A tyrosine is the lone aromatic residue at the site considered here, a patch on a bacterial MIP18 family-like domain-containing protein. It sits on a strand next to a glycine, and loops and a pair of oppositely charged helix residues complete the surface around the strands.

The target sequence: MSEAAGMPTEDQLRAAIRPIQDPEIHLGILDLGLIYGVQSEPNGTVRVRMTLTSPACPVGPLLQAQVHSALLKLPGVKEAKVELVWDPPWDPRTMATDDIKMELGLL

The starting binder, a 113-residue nanobody: QVQLVESGGGLVQPGRSLRLSCAASGYTLSNFLVAWYRQAPGKQRELVASIGFGGGINYADSVKGRFTISRDNGKNTVYLQMNSLKPEDTAVYYCNVGGSSYWGQGTQVTVSS

Predicted starting complex, target first:
């Protein structure tokens, strides 16, 4: 449920992010566990905390821009803030879905 | 601005159970990766369990099969059910959302024979 009137719901936020893939491995960033959280804020801002597969990932700015653009297309969103975060460090064994773990050979 | 409060710790004998709770104000916890960490005296804080925004659940090897992380969205709470407790589980336990630099006071778990 949205915490603010006219803001996207949790399901709408997930749906907007779901098509975005890591361009090197072609797996969805949501299912990889790269999204650490999303929140609608009362002032028309959506905040996303996300990480990358490594701190040196060369596609970081591209992924941030894709997330930013997808959120701004949602009704009620005036501003999107996409933050890179590093704690806890990304680990697909702990953070990816079971389907993704199978594709990566981790199960 | 955003606060996480841990509760449910205590002093118990080995083999017993405790359930820890992580409650939040200012967050809807189902929108976040939520993780439990622990810190024993003189040691670094270590990840114990996590439940991810995309649905993934994982555990540290030392607690697999004994601890269960779960989420109750109706209560906006994440739990850590700790069964078959051992003295080496003694620590202060913290919950945190992914990427946050805020750490609460934690809840003390002491397992003593």
């Amino acid at each position: 449920m949205s915490e603010a009137a006219g803001m996207p719901t949790e399901d709408q936020l997930r749906a907007a992010i779901r098509p975005i893939q890591d361009p090197e491995i072609h797996l969805g960033i949501l299912d990889l566990g790269l999204i650490y959280g999303v929140q609608s804020e009362p002032n028309g801002t959506v905040r996303v905390r996300m990480t990358l597969t490594s701190p040196a990932c060369p596609v970081g700015p591209l992924l941030q821009a894709q997330v930013h653009s997808a959120l701004l297309k949602l009704p009620g969103v005036k501003e999107a803030k996409v933050e890179l975060v590093w704690d806890p460090p990304w680990d697909p064994r702990t953070m990816a879905t079971d389907d993704i773990k199978m594709e990566l050979g981790l199960l | 601005q955003v606060q996480l409060v841990e509760s449910g710790g205590g002093l118990v004998q080995p083999g017993r159970s405790l359930r820890l709770s992580c409650a939040a104000s200012g967050y809807t916890l189902s929108n976040f990766l939520v993780a439990w960490y622990r810190q024993a005296p003189g040691k670094q804080r270590e990840l114990v369990a996590s439940i991810g925004f995309g649905g993934g659940i994982n555990y540290a090897d030392s607690v697999k099969g004994r601890f269960t992380i779960s989420r109750d969205n109706g209560k906006n709470t994440v739990y850590l059910q700790m069964n078959s407790l051992k003295p080496e589980d003694t620590a202060v336990y913290y919950c945190n959302v992914g990427g946050s630099s805020y750490w609460g006071q934690g809840t003390q778990v002491t397992v003593s024979s």

Every structure and every verdict on binding below came from computation, and none from experiment. Each variant was built on the best design so far, called the parent, and compared with it. Residues are numbered sequentially along each chain, not by an antibody scheme.

## F32S in CDR1

With F32S in place, predicted binding stayed level. The mutation traded an aromatic ring for a small hydroxyl-bearing side chain, but neither version of the nanobody could be placed reliably on the target, so no contacts explained the tie. The starting design remained the parent.

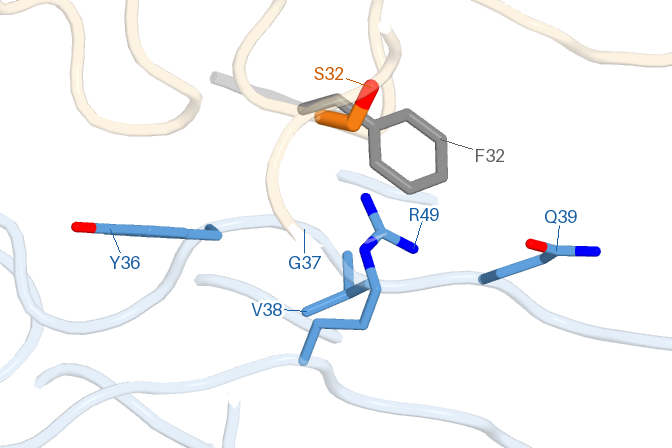
F32S near target Tyr36, Gly37 and Gln39, with the old side chain gray, the new one orange and target residues blue. Only one of the repeated predictions is pictured each time, with dashes for its possible hydrogen bonds; a bond that most other predictions lack is treated as absent in the text.

## F53L in CDR2

For the F53L variant, the result was a gain in predicted binding over the parent. The nanobody now took up a definite position, with Leu53 against target Ile35, Tyr36 and Gly37. A branched aliphatic side chain may have fitted this largely nonpolar stretch better than a rigid ring, although Phe53 offered no reliable contacts for comparison. Leu53 was carried forward.

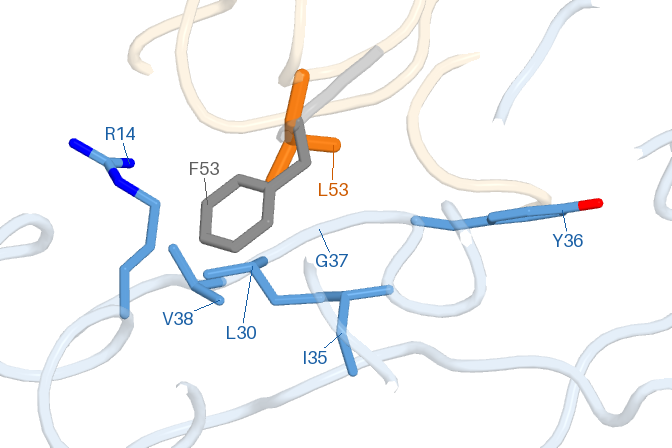
F53L beside target Arg14, Ile35, Tyr36 and Gly37.

## F32K in CDR1

Where F32K was made, computed affinity dropped sharply. The parent's Phe32 lay against target Gly37 and Gln39, whereas the lysine variant had no dependable placement. Glycine leaves a strand's backbone exposed for a flat ring to cover, and a flexible, charged chain was probably a poor substitute. Phe32 stayed.

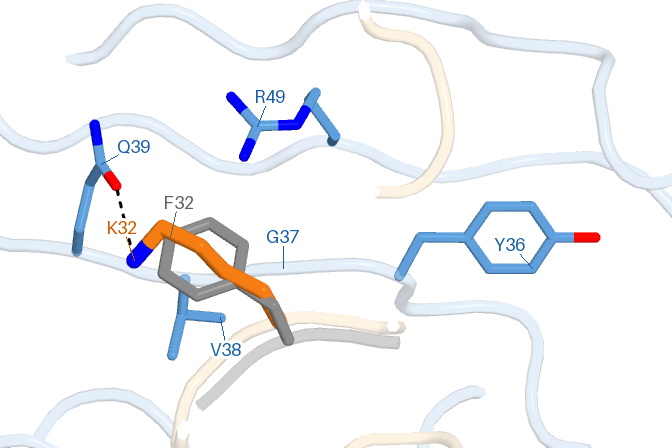
F32K with target Gly37, Gln39 and Arg49.

## G56Q in CDR2

With G56Q in place, modelled binding rose substantially. Binder Gly56 had only grazed target Thr94, while Gln56 rested against Met95 and Ala96 in the same loop. The longer side chain seems to have bridged a gap that glycine could not, adding packing while keeping a water-friendly tip. This variant became the parent.

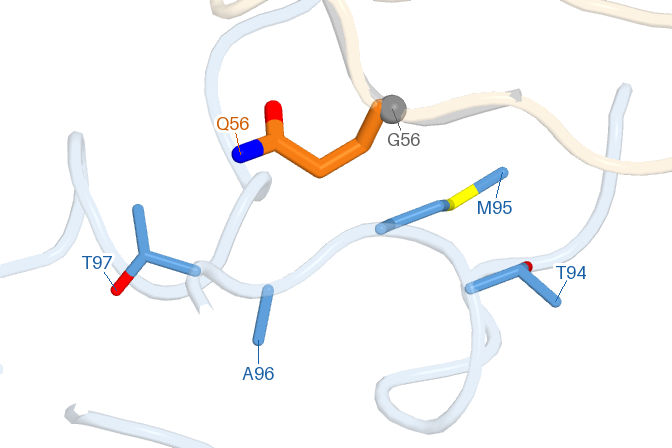
G56Q beside the target loop from Thr94 to Thr97.

## N31K, I57L and G99H

The variant combining N31K, I57L and G99H, one mutation in each CDR, showed a large loss in predicted binding. In the parent, Asn31 touched target Glu10 and Val38, hydrogen-bonded to Arg14 and paired backbones with Val38. Binder Ile57 brushed target Thr94, and binder Gly99 brushed target Val85 and Asp87. The variant could not be positioned with confidence, so the blame could not be divided. All three mutations were dropped.

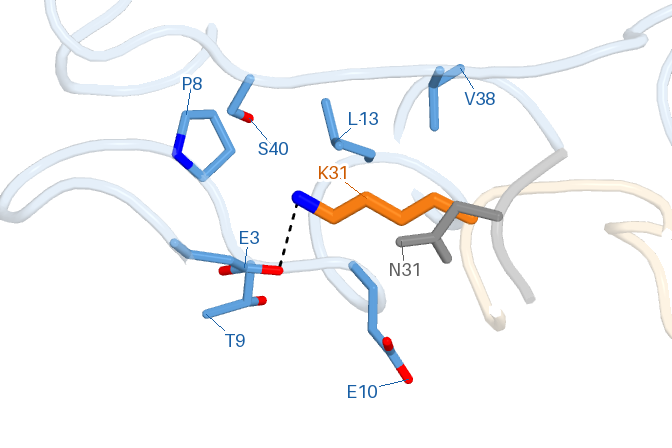
N31K with target Glu10, Leu13 and Val38.

## F32W in CDR1

Where F32W was made, predicted affinity climbed. Trp32 kept the contacts with target Gly37 and Gln39, reached Arg47 and Arg49, and hydrogen-bonded to Gln39. An indole offers a broader face than a phenyl ring, plus an NH donor, and both plausibly suited these strands.

Nearby, binder Tyr27 gained packing and a hydrogen bond with target Arg49, and the backbone of binder Thr28 bonded to target Gln39. These gains apparently outweighed binder Asn31 losing its bond to target Arg14 and its packing against Val38. Trp32 was carried forward.

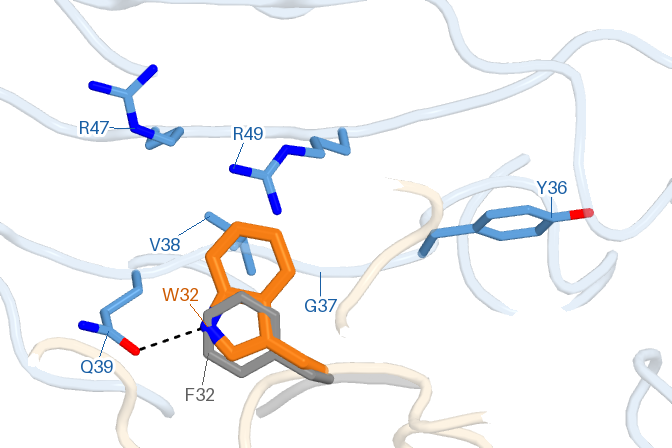
F32W with target Gly37, Gln39, Arg47 and Arg49.

## Y27W, N31G and G52L

With Y27W and N31G in CDR1 and G52L in CDR2, computed binding stayed level. Trp27 gave up tyrosine's hold on target Arg49 and only skimmed Gln39. Gly31 kept the pairing with target Val38 and bonded to Glu10 through its backbone. Leu52 reached target Gly33 and Met95, where glycine had made no lasting contact.

Binder Ser30, Leu53 and Gln56 gained hydrogen bonds to target Glu10, Arg14 and Met95 respectively, but Leu53 left target Gly37 and binder Val97 lost its backbone bond to target Arg49. Gains and losses may have cancelled, and the parent was retained.

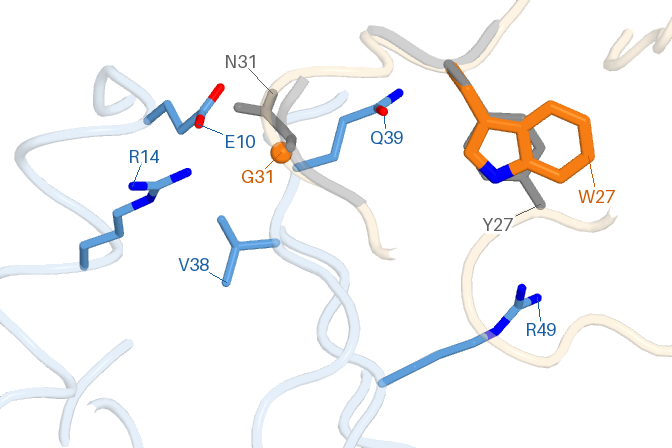
N31G and Y27W with target Glu10, Val38, Gln39 and Arg49.

## Y27W in CDR1

For Y27W alone, the result was a loss in predicted binding relative to the parent. Tyr27 had both lain against target Arg49 and hydrogen-bonded to it, but Trp27 made only glancing contact with Arg49 and Gln39. Binder Val97 also lost its bond to Arg49, and binder Leu53 its packing against target Arg14. New contacts with target Glu10 and Thr94 did not compensate. Tyrosine's ring and hydroxyl probably matched the arginine better than the bulkier indole, and Tyr27 stayed.

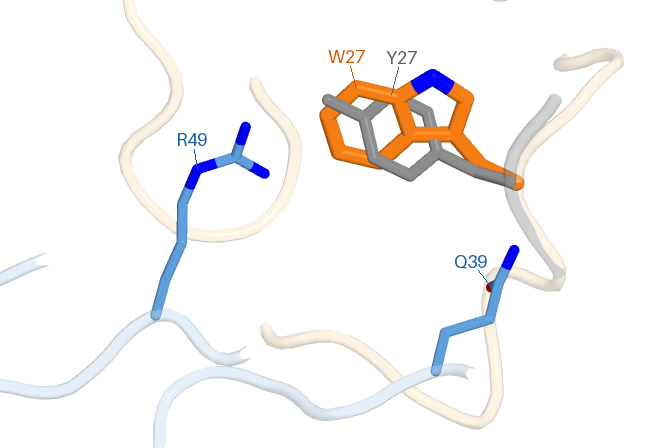
Y27W beside target Gln39 and Arg49.

## Y27F, S30I and L53I

Where Y27F, S30I and L53I were made together, modelled affinity fell steeply. Phe27, lacking the hydroxyl, lost target Arg49 and merely brushed Gln39. Ile30 lost serine's light touch on target Glu10 and Arg14. The parent's Leu53 spanned target Arg14, Ile35, Tyr36 and Gly37, but Ile53, which branches closer to the backbone, kept only Ile35. Binder Gly26 also lost a backbone bond to target Gln39. With contacts thinning at every mutated position, no single cause stood out, and the variant was discarded.

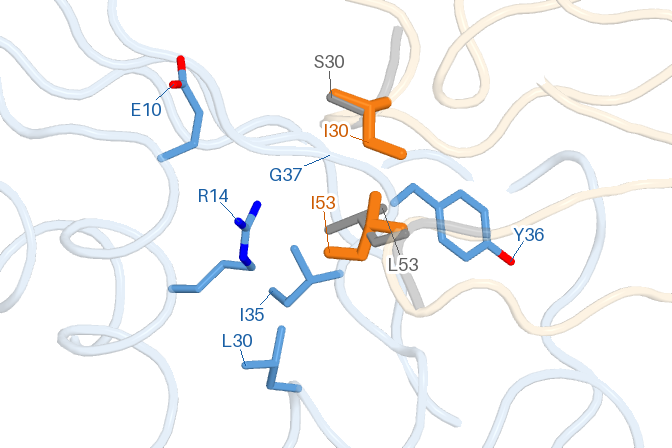
L53I and S30I with target Glu10, Arg14, Ile35 and Tyr36.

## S30K in CDR1

With S30K in place, predicted binding held steady. Ser30 had scarcely reached target Glu10 and Arg14, whereas Lys30 formed a salt bridge with Glu10, and binder Asn31 gained a hydrogen bond to the same residue. Exposed salt bridges often repay little more than the cost of shedding water and immobilizing a long side chain, which may explain the tie. Ser30 stayed.

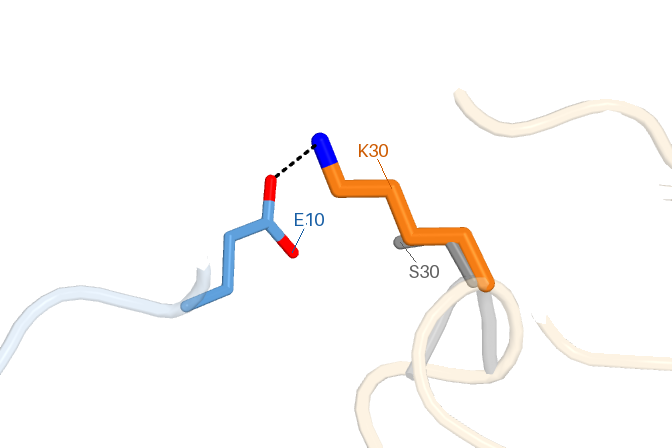
S30K beside target Glu10.

## G99A in CDR3

The G99A variant showed a loss in computed binding relative to the parent. Gly99 had lightly touched target Val85 and Asp87. Ala99 settled against Val85, but binder Tyr27 stopped packing against target Arg49. The added methyl may have nudged the nanobody enough to trade a useful contact for a lesser one. The mutation was dropped.

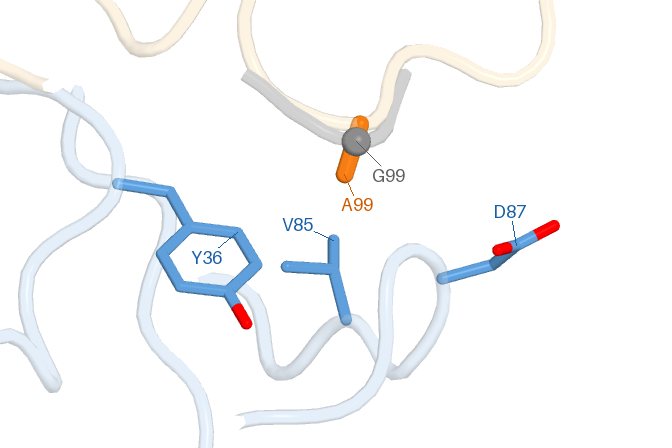
G99A with target Tyr36, Val85 and Asp87.

## G98A in CDR3

Where G98A was made, predicted affinity slipped. Gly98 had sat just within reach of target Tyr36, Arg49 and Val85. Ala98 pressed against Tyr36 and made a backbone bond to Arg49, yet that arginine lost its packing with binder Tyr27 and its bond to binder Val97. Here too, a local gain seemed to disturb the arrangement around Arg49, and the parent was unchanged.

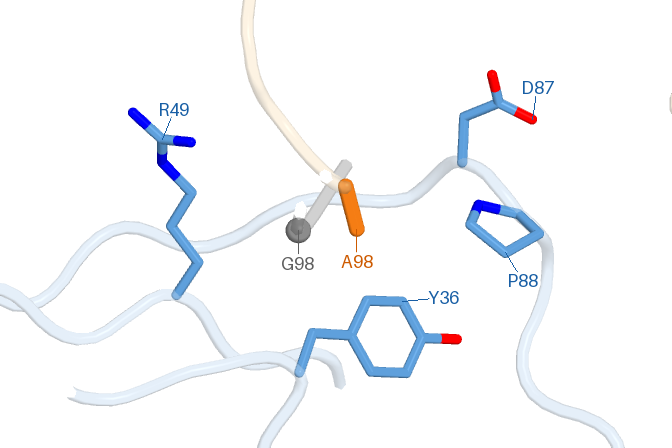
G98A with target Tyr36, Arg49 and Asp87.

## N31S, W32F and G99S

With N31S, W32F and G99S in place, modelled binding fell sharply. Ser31 kept asparagine's contacts, adding packing with target Val38 and a bond to Arg14. Ser99 went beyond glycine's light touch to lie against target Val85 and bond to the Asp87 backbone. Phe32, however, lost target Arg47, Arg49 and the bond to Gln39, while binder Tyr27 and Thr28 lost their links to Arg49 and Gln39. This undid the contacts gained with F32W, making the smaller ring a likely contributor, though the serines' share was unresolved. None was kept.

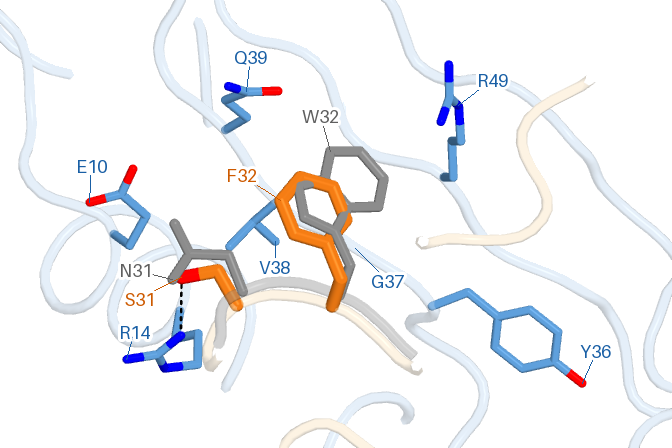
W32F and N31S with target Arg14, Val38, Gln39 and Arg49.

## N31G, G52N and S101D

For the variant carrying N31G, G52N and S101D, the result was a gain in predicted binding. Gly31 replaced asparagine's packing against target Glu10 with a backbone hydrogen bond and stayed paired with Val38. Asn52 bonded to the backbone of target Met95, which Gly52 had not engaged. Binder position 101, in CDR3, made no persistent contact before or after.

Binder Ser30 also bonded to target Glu10, and binder Trp32 reached target Val38. Binder Leu53 gained a backbone bond to target Arg14 while leaving Gly37. The richer hydrogen bonding may explain the gain, but no mutation was tested alone. All three passed into the new parent.

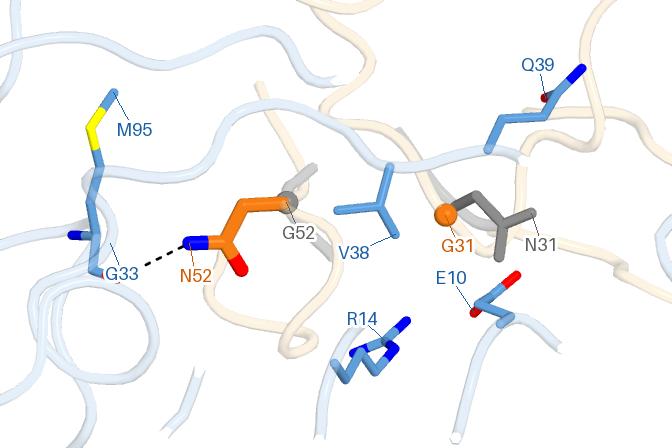
N31G and G52N with target Glu10, Arg14, Val38 and Met95.

## W32I in CDR1

Where W32I was made, computed affinity declined. Trp32 had covered target Gly37, Val38, Gln39, Arg47 and Arg49, while Ile32 reached only Gly37. Binder Thr28 and Val97 lost their backbone bonds, and new bonds from binder Tyr27 to target Gln39 and binder Gly99 to target Asp87 did not make up the difference. Hydrophobicity alone apparently could not replace the broad, hydrogen-bonding indole. Trp32 stayed.

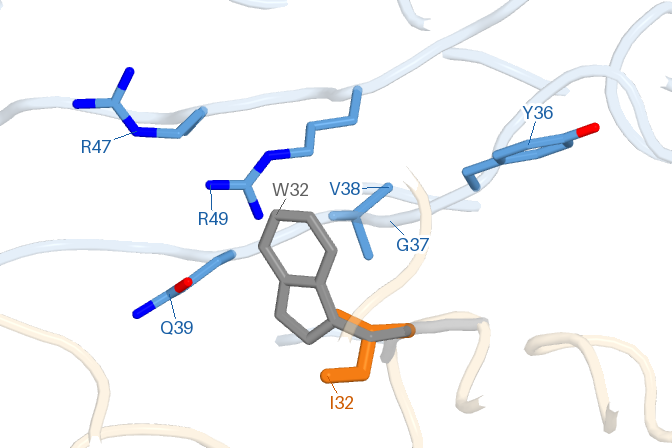
W32I with target Gly37, Gln39, Arg47 and Arg49.

## L33Y in CDR1

With L33Y in place, predicted binding fell. Tyr33 preserved leucine's backbone pairing with target Tyr36 and its packing against Tyr36 and Pro88, and added Met95. Binder Gly98 also gained a bond to target Arg49. However, binder Trp32 drew away from target Val38, and the nanobody's framework Tyr37 lost its hydrogen bond to target Asp87. The larger ring may have crowded its neighbours, and Leu33 was retained.

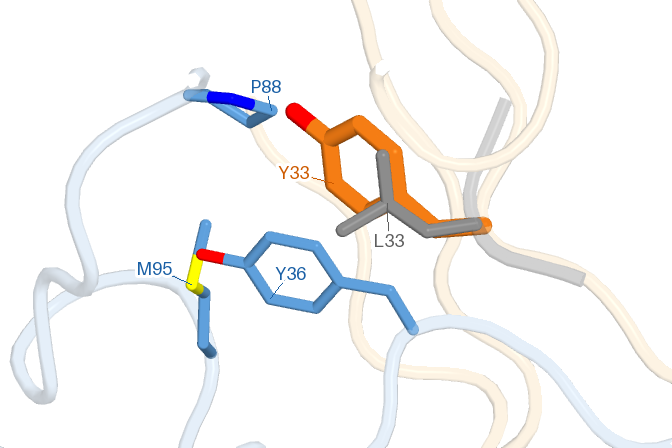
L33Y with target Tyr36, Pro88 and Met95.

## G99S in CDR3

The G99S variant came out on a par with the parent in modelled binding. Where glycine had made only faint contact, Ser99 leaned on target Val85 and bonded to the Asp87 backbone. Binder Gly98 gained a bond to target Arg49, but binder Tyr37 lost its bond to Asp87. The hydroxyl may have offset a cost that alanine could not, although the two were tried in different parents. Gly99 stayed.

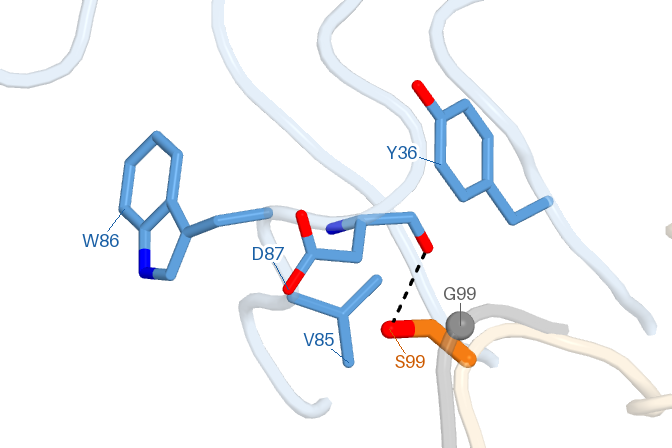
G99S with target Val85, Trp86 and Asp87.

## N52P in CDR2

Where N52P was made, predicted affinity plunged. Pro52 lost asparagine's bond to the target Met95 backbone and only grazed Thr94. Target Arg14 lost its bonds to binder Ser30 and Leu53, along with its packing against Leu53, although binder Gln56 found new bonds to target Thr94 and Lys101. Proline cannot donate a hydrogen bond and restricts the backbone, so it probably reshaped CDR2. Asn52 was kept.

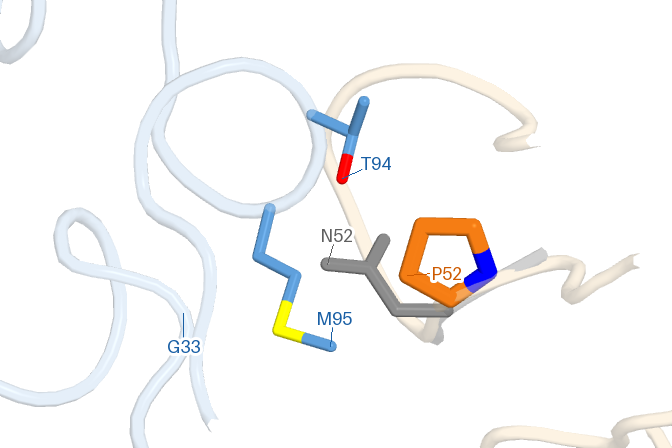
N52P with target Gly33, Thr94 and Met95.

## What this target wants

The best design overall was the variant that added N31G, G52N and S101D to the earlier F53L, G56Q and F32W. It had a confidently modelled interface and was predicted to bind far better than the starting nanobody.

Its sequence: QVQLVESGGGLVQPGRSLRLSCAASGYTLSGWLVAWYRQAPGKQRELVASINLGGQINYADSVKGRFTISRDNGKNTVYLQMNSLKPEDTAVYYCNVGGSDYWGQGTQVTVSS

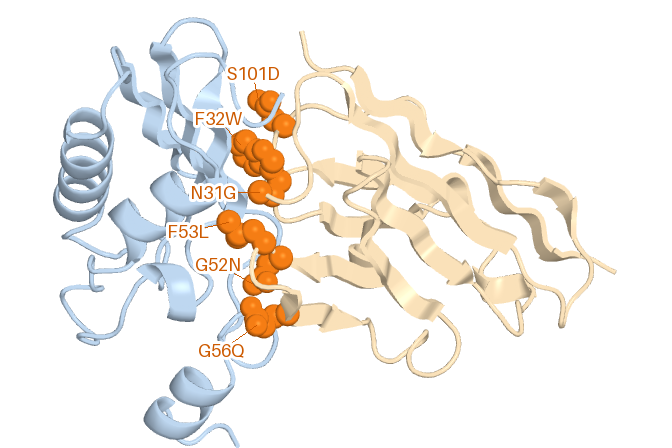
The whole final complex, with the target pale blue, the binder pale orange and side chains that differ from the start as orange spheres.

The predictions favored an interface built around CDR1, with the backbones of binder residues 31 and 33 paired to target Val38 and Tyr36. On the binder, they preferred tryptophan at 32 to cover the target strands and bond to Gln39, tyrosine at 27 to hold target Arg49, and leucine over tyrosine at 33, against target Tyr36 and Pro88.

In CDR2, they favored leucine at 53 against target Arg14, Ile35 and Tyr36, and the reach of glutamine at 56 toward target Met95 and Ala96. Binder Gly31 and the hydrogen-bonding Asn52 were supported only as a set with Asp101. Framework Tyr37 and Leu47 completed the interface at target Asp87 and Pro88.

The predictions argued against lysine or isoleucine at binder position 32, tryptophan at 27, proline at 52 and alanine at 98 or 99, and found no benefit in a salt bridge from position 30. An added contact was no guarantee of better predicted binding, especially when existing contacts with target Arg49, Arg14 or Asp87 were lost in exchange.